User: A phenylalanine on a strand, lying between a glutamate and a leucine, marks the site I want to understand. The target is the chemokine interleukin-8-like domain-containing protein of Leptobrachium leishanense, and the binder is a nanobody.

Target sequence: QVCEGINVGKISSCCTRVSANKIKETVVEFLIQKEDLPCVEAVIFITENGKIHCSRPNLPWVAHKMKEIM

Starting nanobody: QVQLQESGGGLVQAGGSLRLSCTASGRTSSLMTMGWFRQAPGKDREFVAAIRLYSGGTDNAGSVKGRFTISRDNAKNTVYLQMNSLKPEDTAVYYCAAAEGFIRHLAQFYAYWGQGTQVTVSS

A model of the two together, with the target as the first chain:
Amino acid sequence: QVCEGINVGKISSCCTRVSANKIKETVVEFLIQKEDLPCVEAVIFITENGKIHCSRPNLPWVAHKMKEIM
Amino acid sequence: QVQLQESGGGLVQAGGSLRLSCTASGRTSSLMTMGWFRQAPGKDREFVAAIRLYSGGTDNAGSVKGRFTISRDNAKNTVYLQMNSLKPEDTAVYYCAAAEGFIRHLAQFYAYWGQGTQVTVSS
């Protein structure tokens, strides 16, 4: 099950699990993923180096991070 | 889920102007970023401009900075691309794209795409 890759424009993979861990790298972009099993509800953060993190939504630090980017 | 419809393309002389429109329909409340990409014959699709629908923040490709302006009318679910001082190298099919997130210039992160509208700039 692939959760690290997103093929936007043609969805071929998605986050199937999420982490509650805070992201230490600088995050520059995000996507909202709605539940559509096997894809789970997630905030997908993209770091400045292109790394993708599948984060649990509805955590205070996740909300704060999205607001900082917006 | 979301449909995008471009309009406003056409033939224009170098130095002229066009305004493209893109209207989103369907489940649009989750959209956060809309943008424009273009593809000239035989070339890869390239980023043109993007706007954050909530804040109004914009990004422009260097090649169009100062000439093209992206704007929005959230009440109409529409974004516009005002293209001024057009050059023959601006000739391309222009695509509207949208994302449910804060996305800058990489096409792979835009989930929704329109069918494209042709812009032809003659010398």
């Amino acid at each position: 099950q692939v959760c690290e890759g997103i093929n936007v424009g043609k969805i071929s993979s998605c986050c199937t699990r999420v982490s509650a861990n805070k992201i230490k790298e600088t995050v520059v972009e995000f996507l909202i993923q709605k539940e559509d099993l096997p894809c789970v509800e997630a905030v997908i953060f993209i770091t400045e180096n292109g790394k993708i993190h599948c984060s649990r939504p509805n955590l205070p630090w996740v909300a704060h991070k999205m607001k900082e980017i917006m | 889920q979301v449909q995008l419809q471009e309009s406003g393309g056409g033939l224009v002389q170098a130095g002229g102007s066009l305004r493209l429109s893109c209207t989103a329909s369907g489940r649009t409340s989750s959209l956060m970023t809309m943008g424009w990409f273009r593809q000239a014959p035989g070339k890869d699709r390239e980023f043109v401009a993007a706007i954050r629908l909530y804040s109004g923040g914009t990004d422009n490709a260097g090649s169009v900075k100062g000439r093209f302006t992206i704007s929005r009318d959230n009440a109409k679910n529409t974004v516009y691309l005002q293209m001024n001082s057009l050059k023959p190298e601006d000739t391309a099919v222009y695509y509207c794209a949208a994302a449910e997130g804060f996305i800058r210039h990489l096409a792979q992160f835009y989930a929704y795409w329109g069918q494209g509208t042709q812009v032809t700039v003659s010398s």

How do the two meet?

Expert: Every structure and outcome here is computed, with designs judged at their predicted interface and nothing measured. Numbering runs sequentially along each chain and follows no antibody scheme.

The nanobody's CDR3 loop lies along that strand, its Glu100 and Phe102 forming backbone hydrogen bonds with target Ile32 and Phe30, respectively. Binder Glu100 also makes a salt bridge to target Lys34, which has a like charge nearby in CDR1's Arg27. Met32 of CDR1 and Tyr54 of CDR2 both reach the target's terminal Met70. This design is the reference until a variant beats it.

User: What does Ile103Trp do in CDR3?

Expert: Predicted affinity falls sharply. In the reference, Ile103 rests against target Glu29 and Leu31, whose side chains project from the same face of the strand. The tryptophan variant cannot be placed reliably, so its contacts are unknown, but its double ring may be too bulky for that spot.

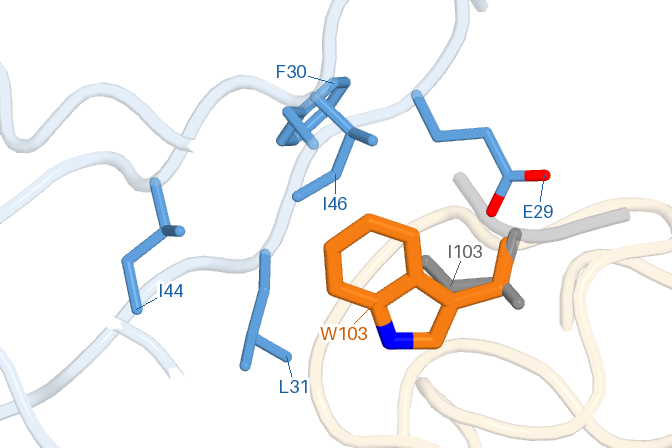
Ile103Trp, with the old side chain in gray, the new one in orange, and target residues including Glu29, Phe30 and Leu31 in blue. Each close-up shows one of several predicted models, with close polar atoms joined by dashes; the discussion ignores those that don't recur across predictions.

User: And Phe109Leu, further along the loop?

Expert: It is a poorer predicted binder. Phe109 lies against target Ile46, whereas the variant has no dependable bound arrangement. Leucine is still hydrophobic, but it probably covers less of this nonpolar surface than a ring does.

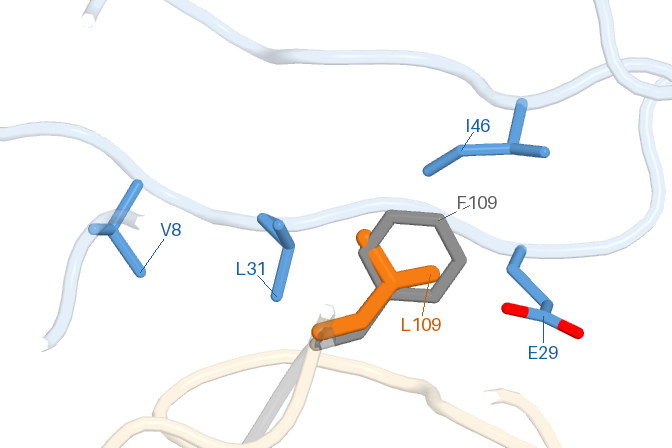
Phe109Leu beside target Val8, Glu29, Leu31 and Ile46.

User: How does Ala99Tyr fare?

Expert: It underperforms badly in silico. Ala99, near the start of CDR3, only grazes target Leu31, and with tyrosine the complex becomes uncertain. A light contact need not mean spare room: a large side chain here might crowd the target or bend the loop.

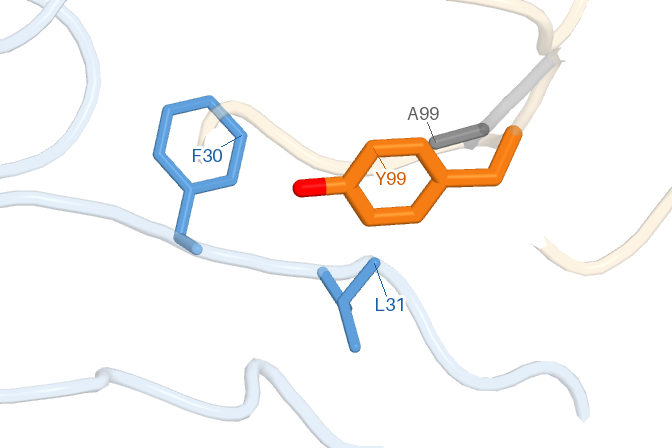
Ala99Tyr laid onto the reference pose, with target Phe30 and Leu31.

User: What about Ile103Val?

Expert: This mutation is expected to reduce affinity. Valine keeps isoleucine's branching but is one carbon smaller, which may thin the packing against target Glu29 and Leu31. That is an inference, since the variant's position on the target is unresolved.

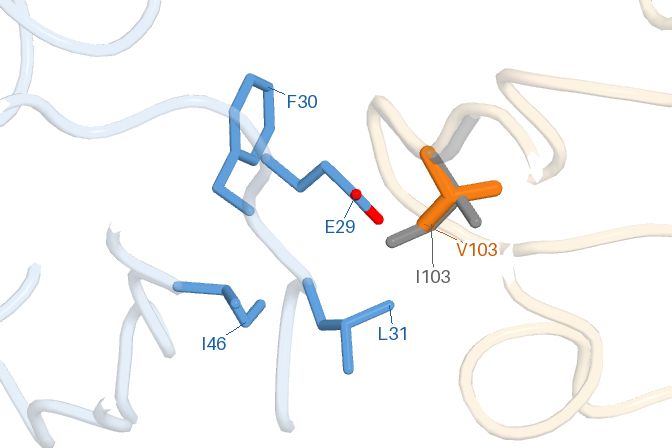
Ile103Val near target Glu29, Phe30, Leu31 and Ile46.

User: What happens with Gln108Leu, also in CDR3?

Expert: Predicted affinity drops. Gln108 just brushes target Gly9, and the leucine model is too uncertain to show a replacement contact. A polar side chain may suit this edge of the interface, though so faint a contact explains little.

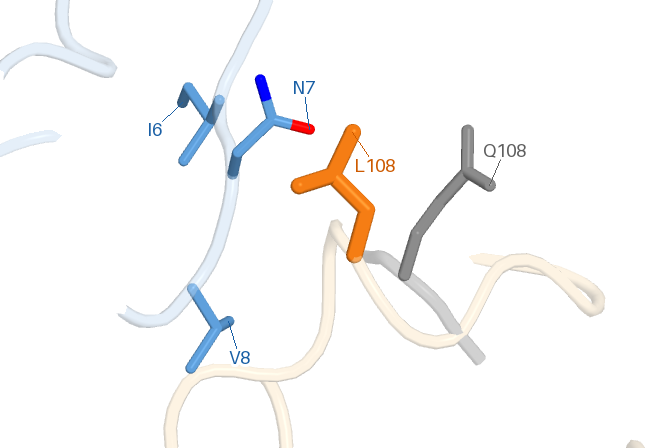
Gln108Leu with target Ile6, Asn7 and Val8.

User: How does Ile103Thr compare with the reference?

Expert: It is predicted to be very harmful, and no trustworthy complex emerges. Threonine is shaped much like valine but has a hydroxyl in place of a methyl. Its larger penalty suggests that the contact with target Leu31 and Glu29 depends on nonpolar surface, despite the glutamate's charge.

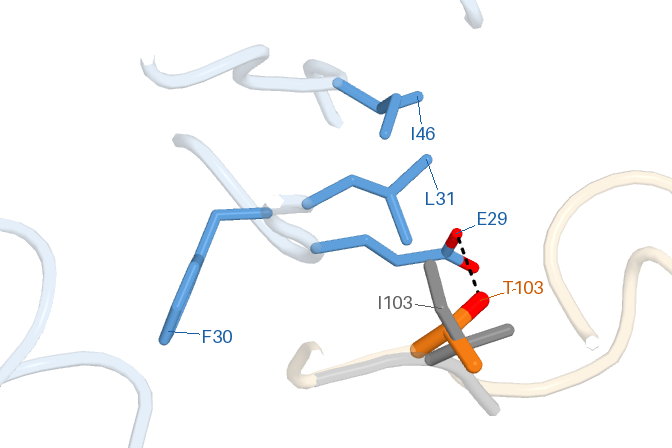
Ile103Thr alongside target Glu29, Phe30, Leu31 and Ile46.

User: And Ala99Gln?

Expert: This is a much poorer predicted binder. Alanine's glancing contact with target Leu31 gives way to an unsettled model. Glutamine is slimmer and more flexible than tyrosine, yet both do badly, so the position probably needs a small residue.

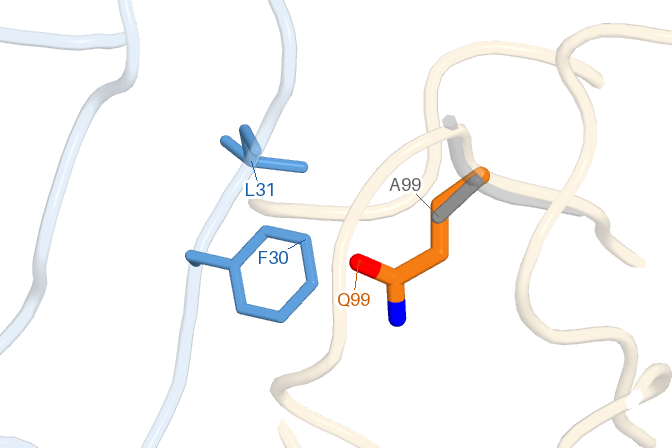
Ala99Gln superimposed on the reference pose, beside target Phe30 and Leu31.

User: What is the effect of Phe109Val?

Expert: Predicted affinity falls steeply. The variant has no reliable placement, but valine may simply be too short to reach target Ile46 as the ring does. That would fit the milder loss with the longer leucine.

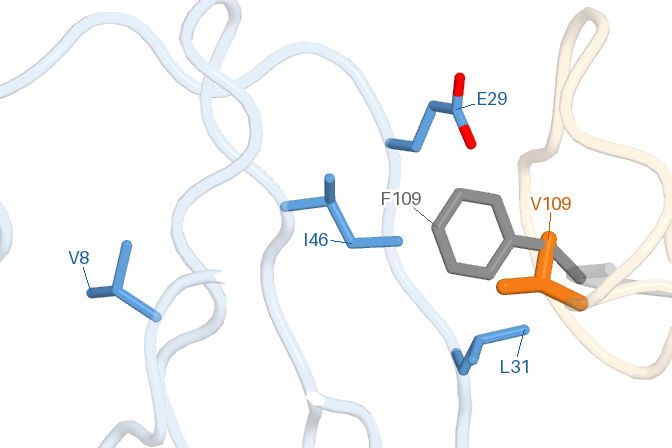
Phe109Val with target Val8, Glu29, Leu31 and Ile46.

User: What about Arg104Val, in the middle of CDR3?

Expert: It is expected to reduce affinity greatly. Arg104 lies against target Val28 and Glu29 and makes a backbone hydrogen bond to the latter. With valine, the binding geometry is unclear. A short, branched residue presumably lacks the reach for that packing, and it also removes a positive charge beside an acidic residue.

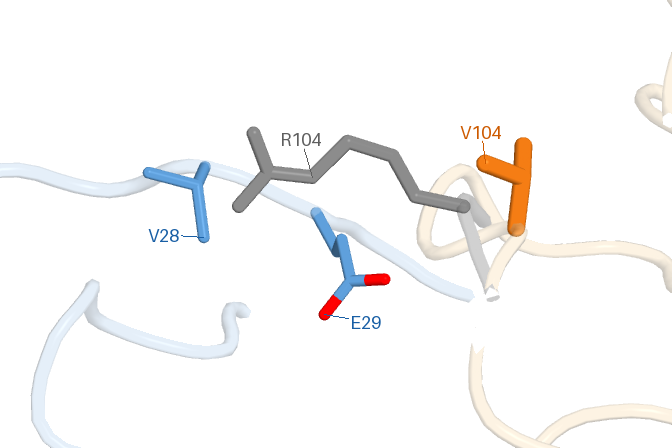
Arg104Val overlaid on the reference pose, with target Val28 and Glu29.

User: How does Gln108Ile do?

Expert: It underperforms in silico. As with leucine, no dependable model shows what replaces the faint contact with target Gly9. The two results suggest that aliphatic side chains suit this position less well than glutamine.

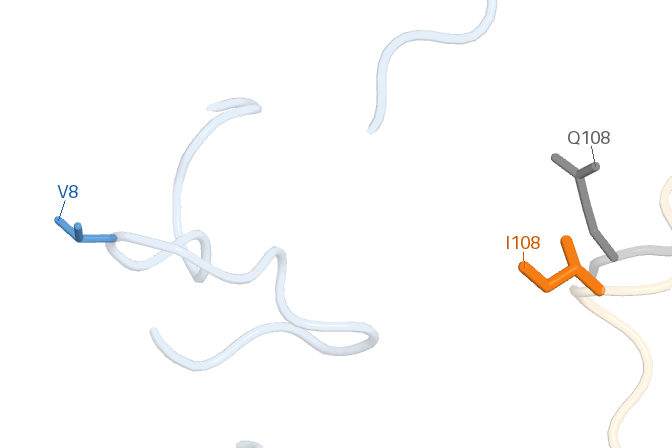
Gln108Ile next to target Val8.

User: And Ile103Pro?

Expert: The mutation is predicted to be severely harmful. Isoleucine's fit against target Glu29 and Leu31 gives way to a poorly defined complex. Proline restricts the backbone and lacks an amide hydrogen, so it could distort the stretch of CDR3 that pairs with the target strand.

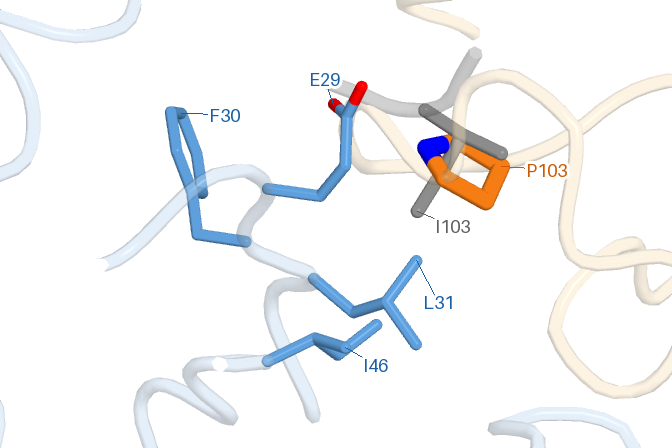
Ile103Pro beside target Glu29, Phe30, Leu31 and Ile46.

User: What does Tyr54Thr do in CDR2?

Expert: Predicted affinity rises, and this variant becomes the reference. Tyrosine presses against target Met70, while threonine hardly reaches it, so the local contacts alone do not explain the gain. Possibly a smaller side chain lets the nanobody settle more comfortably around the end of the target chain.

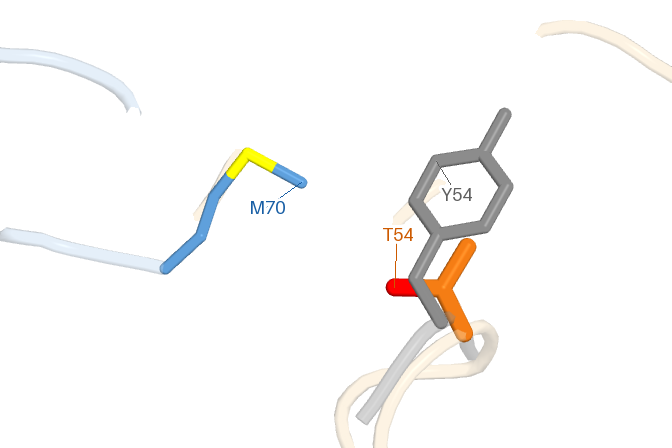
Tyr54Thr next to target Met70.

User: With Thr54 in place, what about Phe109Trp?

Expert: It is expected to enhance affinity, making Tyr54Thr/Phe109Trp the reference. In the Thr54 design, Phe109 already contacts target Leu31, Ile46 and Ile52, and tryptophan keeps the same partners. Its broader ring probably covers this hydrophobic patch more fully, in line with the losses from leucine and valine.

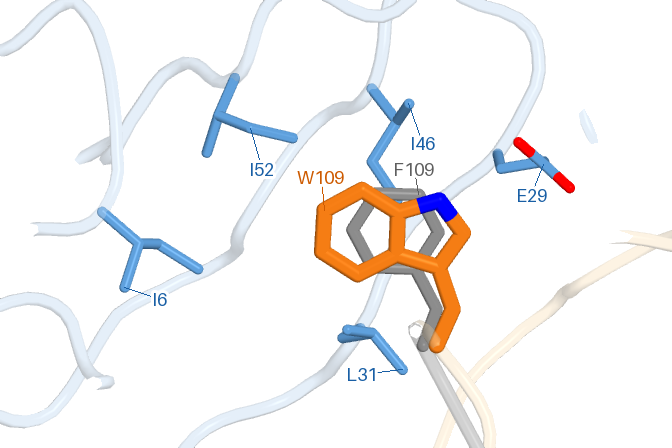
Phe109Trp among target residues including Leu31, Ile46 and Ile52.

User: How does Ile103Pro behave on this background?

Expert: It again underperforms by a wide margin. The reference still sets Ile103 against target Glu29 and Leu31, and the proline variant again finds no convincing position. The gains at binder positions 54 and 109 apparently cannot make up for disturbing this part of the loop.

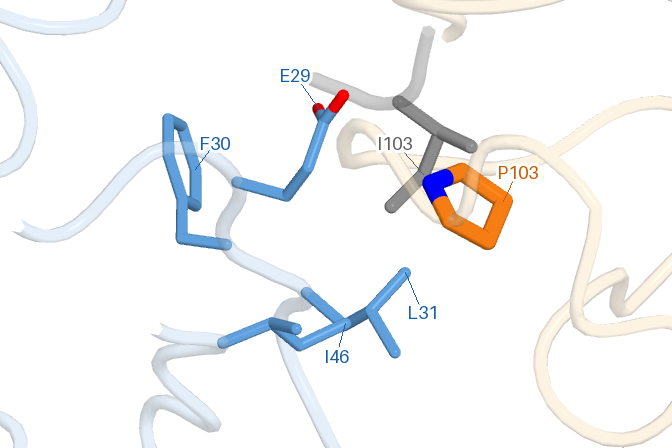
Ile103Pro with target Glu29, Phe30, Leu31 and Ile46.

User: What happens with Phe102Ile in CDR3?

Expert: It is a far better predicted binder, and Tyr54Thr/Phe102Ile/Phe109Trp becomes the reference. Isoleucine preserves both the backbone hydrogen bond with target Phe30 and the packing against target Phe30, Ile69 and Met70.

The differences appear in the other loops. Binder Arg52 and Ser55 gain hydrogen bonds to the backbone of target Ile69 and Met70, respectively. Binder Thr54 now sits against Met70, while binder Met32 loses its contact with that residue. A plausible reading is that the more compact isoleucine fills the same hydrophobic site while letting CDR2 approach the end of the target's helix.

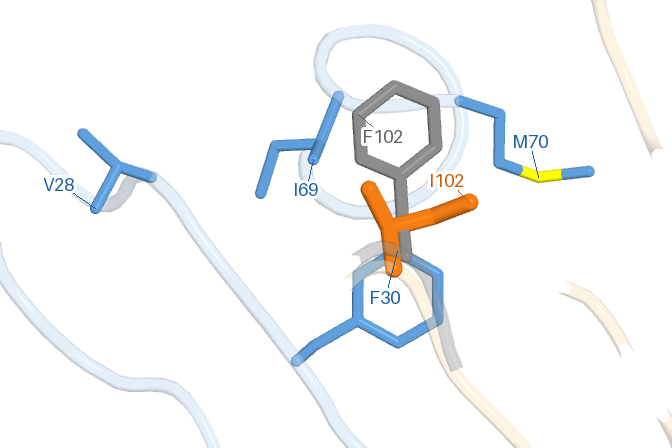
Phe102Ile amid target Val28, Phe30, Ile69 and Met70.

User: And Trp109Ala?

Expert: Predicted affinity plunges. Tryptophan spans target Leu31, Ile46 and Ile52, but alanine reaches only Leu31, and binder Ile103 also loses its packing against target Glu29. A lone methyl group likely leaves most of the patch uncovered and gives the loop less support.

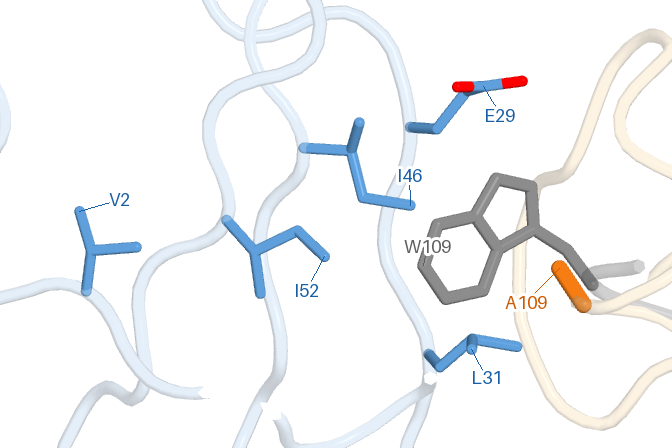
Trp109Ala with target residues including Glu29, Leu31, Ile46 and Ile52.

User: What about Arg52Tyr in CDR2?

Expert: It is predicted to be harmful, so arginine stays. Binder Arg52 hydrogen-bonds to the backbone of target Ile69, whereas tyrosine makes no consistent contact. Binder Ser55 also loses its bond to target Met70, and binder Arg104 loses its packing against target Val28 and a salt bridge to target Glu29. Binder Met32 regains Met70, evidently without offsetting those losses. Arginine's flexible, positively charged side chain probably suits the free carbonyl groups at the end of a helix better than a stiff ring does.

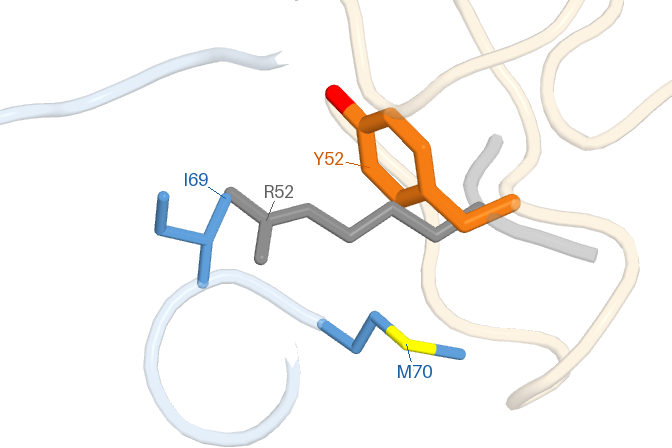
Arg52Tyr near target Ile69 and Met70.

User: Which design is best overall?

Expert: Tyr54Thr/Phe102Ile/Phe109Trp, which far outperforms the starting nanobody in silico and has a confidently predicted interface.

Its sequence is: QVQLQESGGGLVQAGGSLRLSCTASGRTSSLMTMGWFRQAPGKDREFVAAIRLTSGGTDNAGSVKGRFTISRDNAKNTVYLQMNSLKPEDTAVYYCAAAEGIIRHLAQWYAYWGQGTQVTVSS

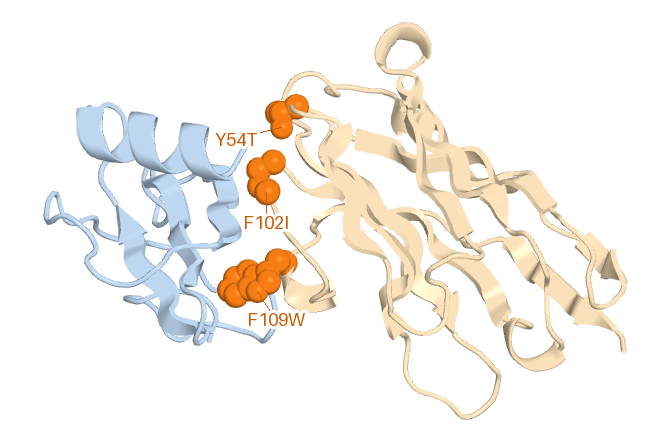
The whole complex, with the target in pale blue, the nanobody in pale orange, and the Tyr54Thr/Phe102Ile/Phe109Trp side chains as orange spheres.

User: What does this target want from a binder?

Expert: The predictions favor a CDR3 that pairs its backbone with target Phe30 and Ile32 and carries hydrophobic side chains sized to each spot. Binder position 102 does better with isoleucine than phenylalanine against target Phe30, Ile69 and Met70. Position 103 favors isoleucine over target Glu29 and Leu31, while position 109 favors a broad aromatic ring, tryptophan, across target Leu31, Ile46 and Ile52.

Around that core, they favor binder Arg104 beside target Val28 and Glu29, and a CDR2 with a small threonine at 54 and with Arg52 and Ser55 bonding to the backbone at the target's end. They argue against bulk at binder position 99, leucine or isoleucine at 108, smaller side chains at 109, and giving up either arginine for the residues tried. At 103, even valine lowers predicted affinity, and a bulky ring, a polar hydroxyl or a proline lowers it much further.